# Side-chain replacements in a minibinder for a single-stranded DNA-binding protein

The target was single-stranded DNA-binding protein from Bacteroidaceae.

Target sequence: MNLIILTGNVGNDPEIRTVGDSKVALISLGVTKRGYTTKDGRKIEDRTTWFRVGIWRGLAEVVEKFVKKGDRLSVVGEMLSREYEKDGVKYTAWEVTASEIELLTPKKDGNKASSPTQSAPASQAAKEDDDQLPF

Starting binder sequence: DPPSLEEEFLAMRLAWAMVDLEEAFENRDGEEFDRLVREGEEAFAGHPRLRAEFEEFLAELRRRA

Folding the sequences together gives this model.
Amino acid sequence: MNLIILTGNVGNDPEIRTVGDSKVALISLGVTKRGYTTKDGRKIEDRTTWFRVGIWRGLAEVVEKFVKKGDRLSVVGEMLSREYEKDGVKYTAWEVTASEIELLTPKKDGNKASSPTQSAPASQAAKEDDDQLPF
Amino acid sequence: DPPSLEEEFLAMRLAWAMVDLEEAFENRDGEEFDRLVREGEEAFAGHPRLRAEFEEFLAELRRRA
Repeated sequence: MNLIILTGNVGNDPEIRTVGDSKVALISLGVTKRGYTTKDGRKIEDRTTWFRVGIWRGLAEVVEKFVKKGDRLSVVGEMLSREYEKDGVKYTAWEVTASEIELLTPKKDGNKASSPTQSAPASQAAKEDDDQLPF
Repeated sequence: DPPSLEEEFLAMRLAWAMVDLEEAFENRDGEEFDRLVREGEEAFAGHPRLRAEFEEFLAELRRRA
């Protein structure tokens, strides 16, 4: 079983690529463990771990449309680590392939702050509300 | 399942290689570019479809030169 669940902040605007016939969105996700001060006054610092997250096809379209640098996102997926060397220094890349995402940054279009502005742009919901209102 | 999973991870690695190669190319970082090419050649050697896509992407970058 290979399962990872991450919640964090997006480090870059998504990079969009095509591999084969499939769209993929690529992001860095920064997962922060918050620091605190102990009762005896010791300071525990914040720690951020960066993951490379790839998102395929239909989910990639959601990411392309709605995800920007700084947004908060949850990801469920599978992870592999890869080692590489650059300028004589060894690095580990944490690479995640997402199977689920959840957008956690509130939308700015106001429909949550002002209540739904219309019963439905689509006709189906409006038809059910028609019994109370003429339209 | 496992064969689909392994291929999916390798395809994801190709997607990241494209991003990394393009960055190295734009930064004129020849050492990093050559490293990424060697890694990709090794990674995709056993997968003809992905190798062909990798080679086509490299050709695309070279046309920008």

All structures and outcomes here were computed, not measured, with each change judged from a predicted model of the interface.

1. The first variant combined Met12Tyr, Trp16Asp and Asp20Leu in the binder's first helix. Met12 had touched target Val24, Gly54, Trp56 and Thr97, Trp16 had covered target Leu26, Ile27 and Arg52, and Asp20 had formed a salt bridge with that arginine. The modelled interaction got far weaker than with the starting baseline. No reliable pose emerged, perhaps because nonpolar packing and a charge pair were disrupted together.

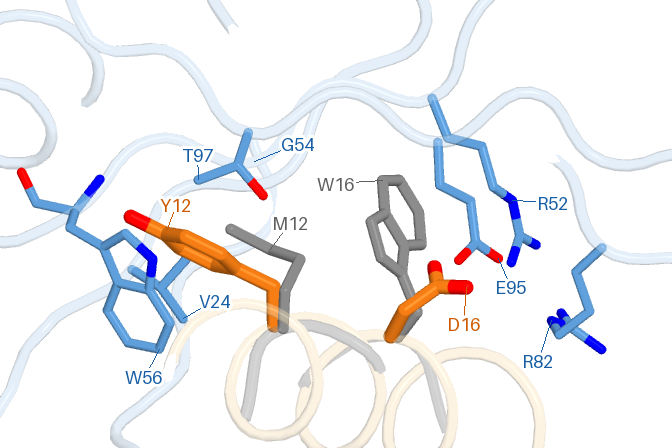
Met12Tyr and Trp16Asp laid onto the earlier pose near target Arg52 and Trp56, with old side chains gray, new ones orange and target residues blue. Only one of the repeated predictions is pictured each time, with dashes for its possible hydrogen bonds; some don't hold up in repeat predictions, and the text doesn't count them.

2. Ala11Arg and Glu32Tyr replaced a first-helix residue touching target Trp56 and a second-helix residue grazing target Lys86. Predicted affinity held steady. Arg11 additionally reached target Val19 and Tyr32 leaned on the lysine, but lost contacts with target Ile27 and Tyr84 may have offset this.

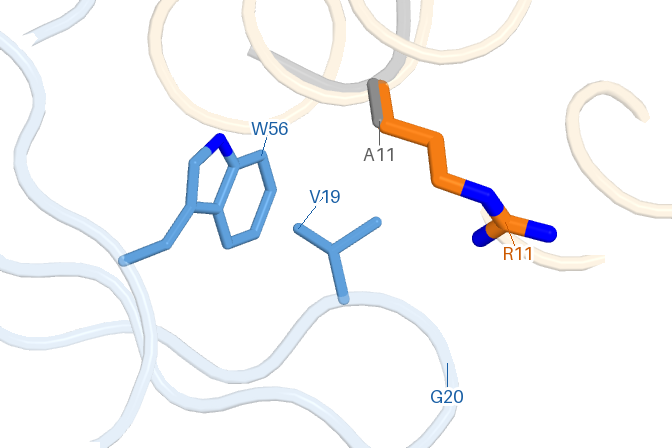
Ala11Arg beside target Val19 and Trp56.

3. Arg13Tyr and Met18Thr changed first-helix residues lying against target Arg82 and Arg17, respectively. The modelled interaction was essentially unchanged. Tyr13 kept its contact without the like-charge pairing, and Thr18 hydrogen-bonded to target Arg17, although binder Val19 lost touch with that arginine.

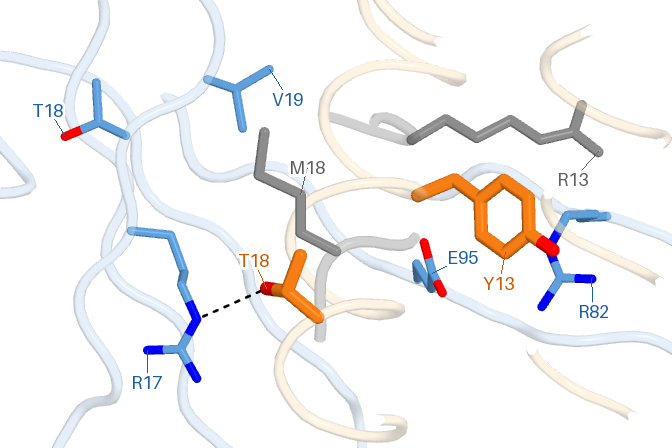
Met18Thr and Arg13Tyr near target Arg17 and Arg82.

4. Next came Leu5Ala, Arg13Val and Glu53Leu. Leu5 had touched target Glu78 and Arg13 target Arg82, while third-helix Glu53 had met target Val19 and hydrogen-bonded to the Gly20 backbone. Affinity was expected to stay similar. Ala5 lost contact, Val13 retained it, and Leu53 rested on both target residues without the hydrogen bond, suggesting tolerant positions.

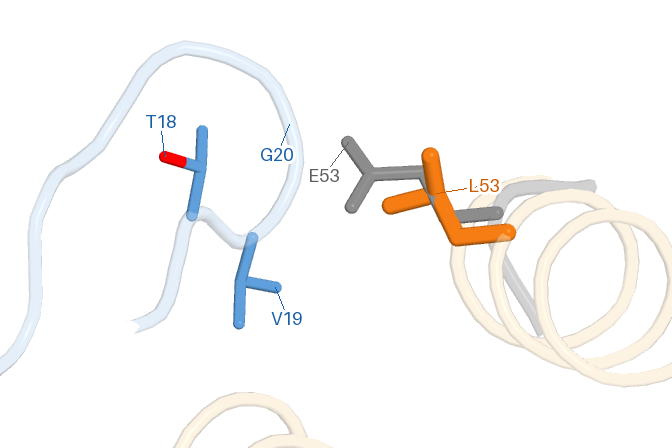
Glu53Leu beside target Thr18, Val19 and Gly20.

5. Ala11Met alone lengthened the small side chain facing target Trp56. This was expected to enhance affinity, and the variant became the baseline. Met11 spanned target Trp56 and Val19, and binder Leu14 and Met18 also met that valine. Arginine had reached the same pair without a predicted gain, so this greasy patch probably suited an uncharged chain better.

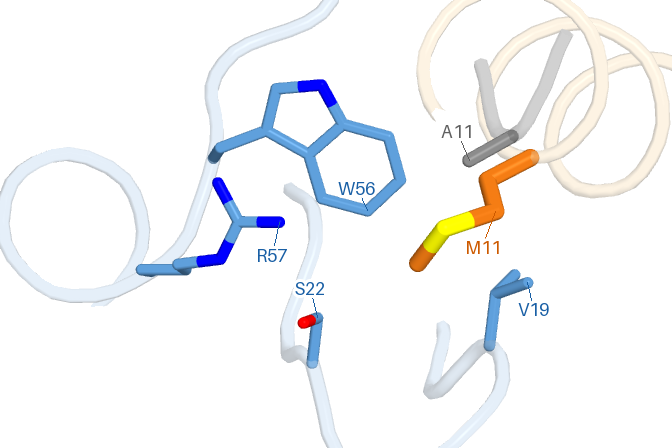
Ala11Met with target Val19 and Trp56.

6. Met12Val, Trp16Asp and Asp20Trp altered the methionine on the target's Gly54 and Trp56 patch, the tryptophan over target Leu26 and Arg52, and the aspartate paired with that arginine. The modelled interaction weakened sharply. Val12 missed target Val24 and Thr97, and Trp20 only brushed target Arg52. Asp16 took over the salt bridge, which apparently could not make up for the lost packing.

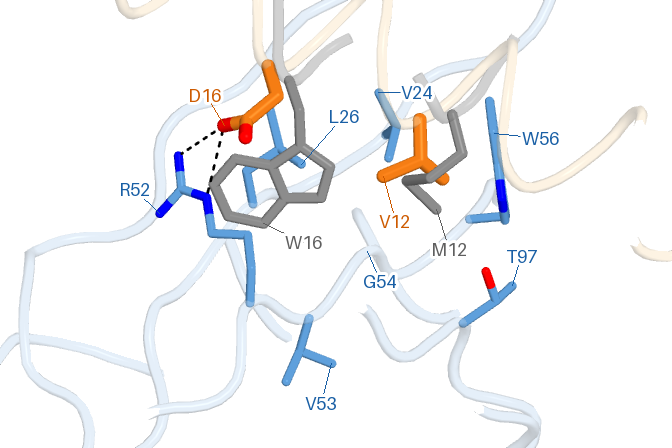
Met12Val and Trp16Asp near target Leu26, Arg52, Gly54 and Trp56.

7. Glu6Ala and Met12Leu replaced a glutamate with no lasting target contact and the methionine touching target Val24, Gly54, Trp56 and Thr97. The modelled interaction got stronger, and both were carried forward. Leu12 touched only target Gly54, while binder Glu8 gained packing against target Trp56 and Thr97. The helix may have seated better, helped by leucine's shape or alanine's helical preference, but neither was tested alone.

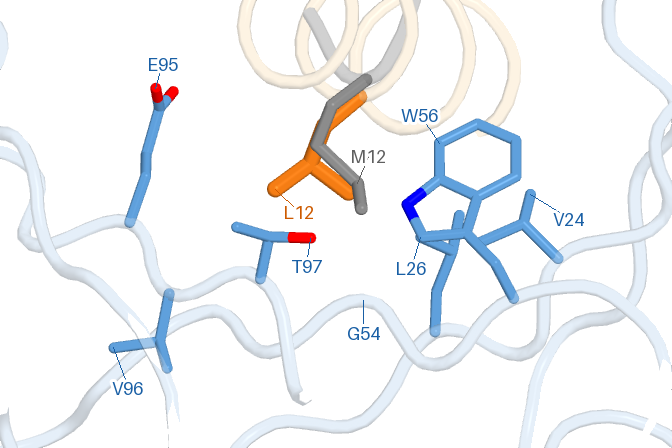
Met12Leu near target Gly54, Trp56 and Thr97.

8. Glu8Met and Met18Phe followed. Glu8 had lain against target Trp56 and Thr97 and paired with Arg57, while Met18 had touched target Arg17. Predicted affinity hardly moved. Met8 kept only the tryptophan contact and Phe18 stayed on its arginine, suggesting that the salt bridge was dispensable.

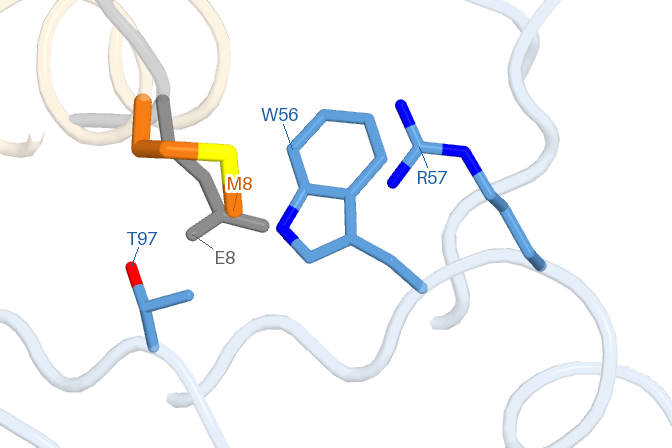
Glu8Met beside target Trp56, Arg57 and Thr97.

9. Glu31Arg reversed a second-helix charge that had sat near the similarly negative target Asp87. The modelled interaction stayed about as strong. Arg31 formed a salt bridge with the aspartate, but such pairs often contribute little when exposed to water.

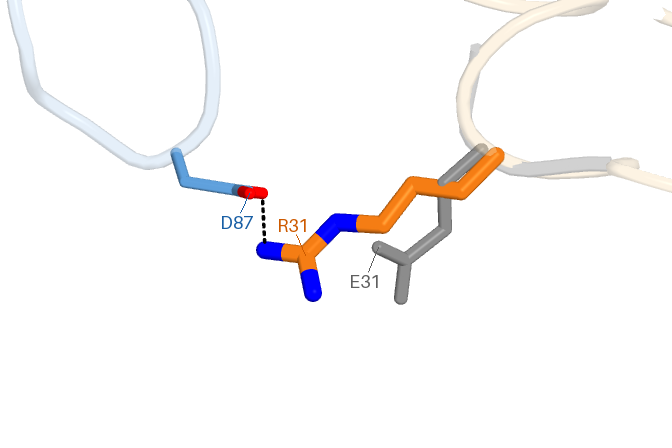
Glu31Arg with target Asp87.

10. Arg35Lys and Glu53Gln changed the residue resting on target Tyr84 and the one meeting target Val19 and Gly20. No appreciable change in affinity was predicted. Gln53 hydrogen-bonded to the backbone of target Thr18 and Gly20, whereas Lys35 only skimmed target Glu85 and Lys86. The second helix also lost salt bridges to target Arg82 and Lys86, so gains and losses may have cancelled.

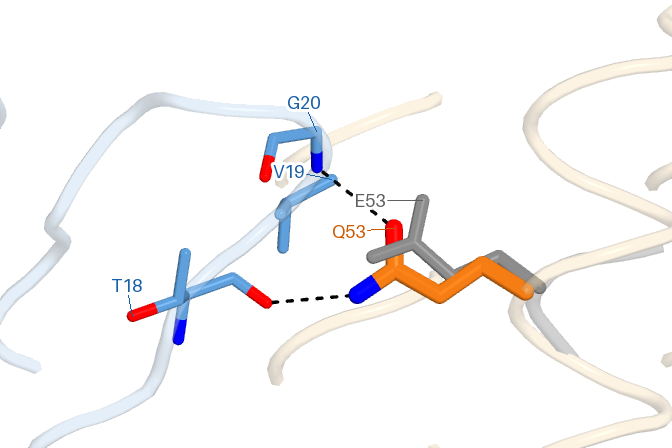
Glu53Gln beside target Thr18, Val19 and Gly20.

11. Glu8Lys reversed the charge paired with target Arg57, beside Trp56 and Thr97. Expected affinity remained level with the baseline. Lys8 gave up those contacts and paired with target Glu78 instead, so either charge could apparently find a partner.

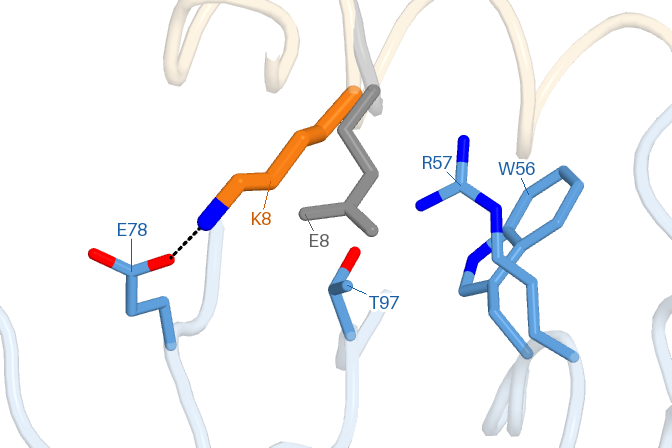
Glu8Lys near target Arg57 and Glu78.

12. Glu39Ile and Glu53Asp replaced the second-helix partner of target Arg82 and the glutamate bonded to the target's Gly20 backbone. The pair was expected to reduce affinity. Ile39 touched target Pro134 and Phe135 in place of the salt bridge, and the shorter Asp53 scarcely reached target Gly20. Either loss could have been responsible.

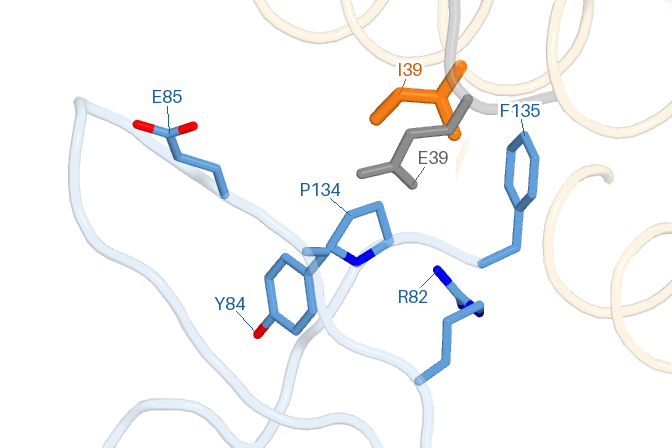
Glu39Ile near target Arg82, Pro134 and Phe135.

13. Leu14Thr and Ala15Ile changed first-helix neighbours, one grazing target Val19 and the other sitting on target Leu26. The modelled interaction became much weaker. Thr14 lost contact, while Ile15 touched target Arg17, Val19, Val24, Leu26 and Trp56. Binder Glu8 and Met18 lost packing, so the isoleucine may have wedged the helix away. Both new residues were also beta-branched, which helices tend to disfavor.

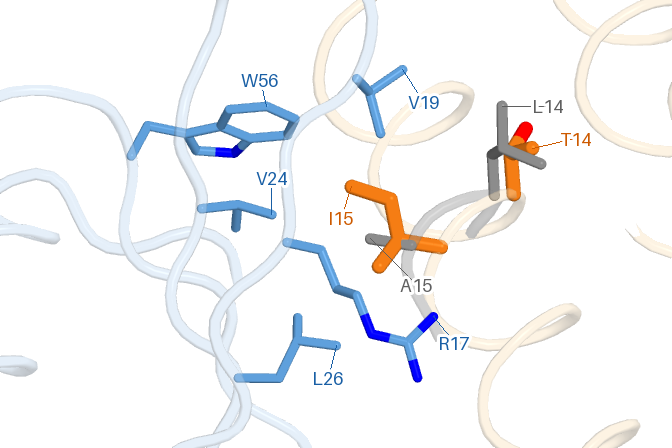
Ala15Ile and Leu14Thr near target Val19, Val24, Leu26 and Trp56.

14. Trp16Gln exchanged the ring covering target Leu26, Ile27 and Arg52 for a smaller, polar side chain. Predicted affinity fell. Gln16 still met the leucine and arginine but not the isoleucine. As with aspartate earlier, it probably lacked the broad nonpolar face that this strand surface favored.

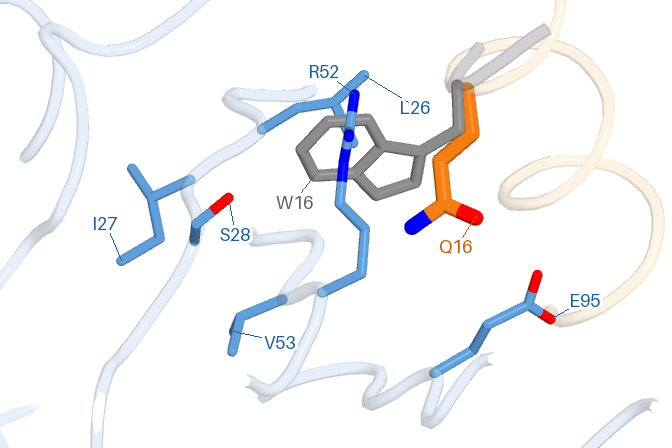
Trp16Gln with target Leu26, Ile27 and Arg52.

15. Leu5Asp and Glu53Pro replaced the residues touching target Glu78 and the target's Val19 and Gly20, respectively. The modelled interaction got weaker. Neither new residue held a contact. Aspartate may have been repelled by target Glu78, and proline may have distorted the third helix.

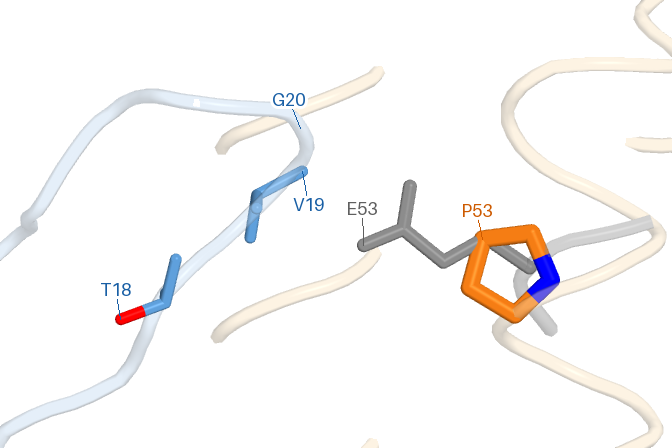
Glu53Pro near target Thr18, Val19 and Gly20.

16. Leu14Asp put a charge where leucine had lightly brushed target Val19. It was expected to reduce affinity. Asp14 brushed the same valine, and binder Glu8 gained a hydrogen bond to target Thr97, so contacts did not explain the result. Like threonine, aspartate may have supported the helix less well than leucine.

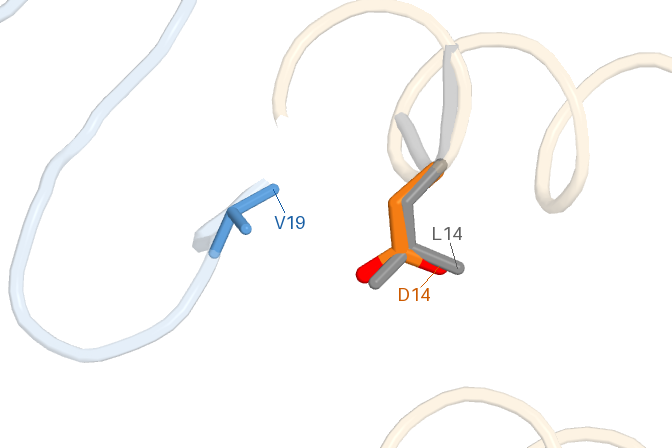
Leu14Asp beside target Val19.

17. Glu8Ile, Leu12Phe and His47Asn changed the partner of target Trp56, Arg57 and Thr97, the leucine over target Gly54, and a loop residue without steady contacts. The modelled interaction weakened. Ile8 kept the packing but not the salt bridge, and Asn47 remained unengaged. Phe12 spread across target Val24, Gly54, Ile55, Trp56 and Thr97, possibly crowding the site, though its effect was not isolated.

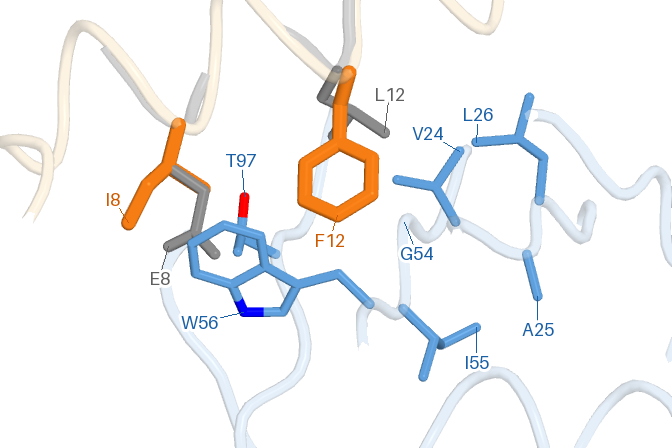
Leu12Phe and Glu8Ile near target Gly54, Trp56 and Thr97.

18. Phe9Leu replaced a first-helix ring lying across target Glu78, Met79, Leu80, Glu95, Val96 and Thr97. Affinity was predicted to drop. Leu9 reached only target Leu80, and binder Glu8 slipped off target Thr97. Leucine was probably too small to cover both strands.

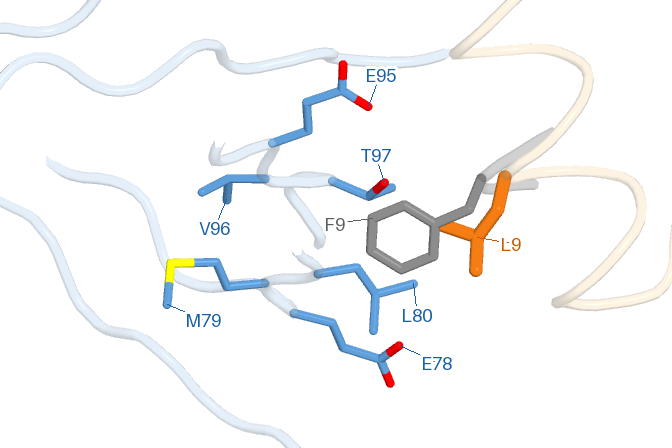
Phe9Leu with target Glu78, Leu80, Glu95 and Thr97.

19. Glu8Ile, Glu31Arg and Glu53Gln removed the glutamates paired with target Arg57, near target Asp87 and bonded to target Gly20, respectively. Together they were expected to enhance affinity, and all were kept. Ile8 rested on target Thr97, Arg31 had no lasting contact, and Gln53 hydrogen-bonded to the backbone of target Thr18 and Gly20. Each had appeared earlier without a predicted gain, so the benefit may have depended on the combination.

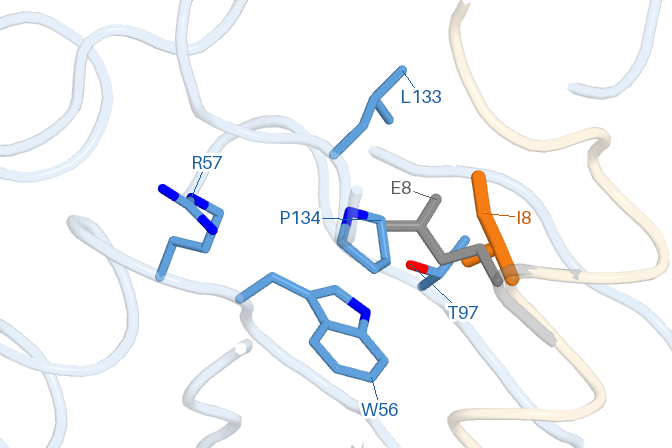
Glu8Ile near target Trp56, Arg57 and Thr97.

That variant was the best overall, carrying Glu6Ala, Glu8Ile, Ala11Met, Met12Leu, Glu31Arg and Glu53Gln. Its interface was confidently predicted, and its modelled interaction was far stronger than the starting design's.

Final binder sequence: DPPSLAEIFLMLRLAWAMVDLEEAFENRDGREFDRLVREGEEAFAGHPRLRAQFEEFLAELRRRA

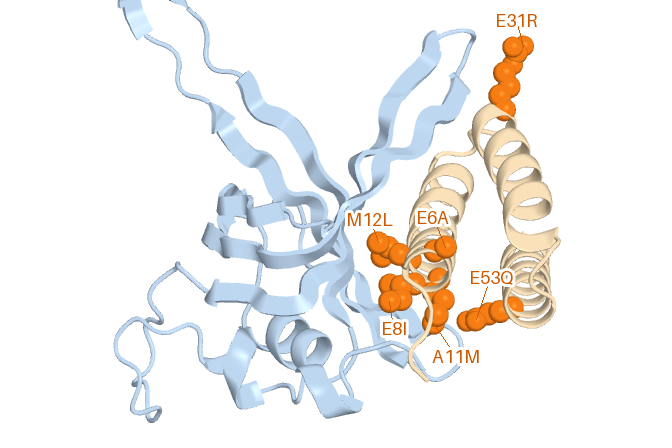
The final complex, with the target pale blue, the binder pale orange and the changed side chains as orange spheres.

For this target, the predictions favored a first helix laying well-fitted nonpolar side chains across the strands. The clearest preferences were for aromatic Phe9 over target Leu80 and its neighbours, broad Trp16 over target Leu26 and Arg52, flexible Met11 between target Val19 and Trp56, and leucine at position 14. Evidence from combined replacements also favored medium-sized Leu12 over target Gly54 and small Ala15 against target Leu26.

Around this core, the best model retained acidic binder residues at 20, 22 and 39, facing target Arg52, Arg17 and Arg82, with Gln53 bonded to the target backbone. None was tested alone. Binder positions 8, 13, 18 and 31 tolerated varied chemistry.

The predictions argued against shrinking the aromatics at 9 and 16 or placing aspartate at 14. Less certainly, they disfavored rings at 12, bulk at 15, and proline or aspartate at 53. Extra contacts or a new salt bridge did not by themselves ensure higher predicted affinity.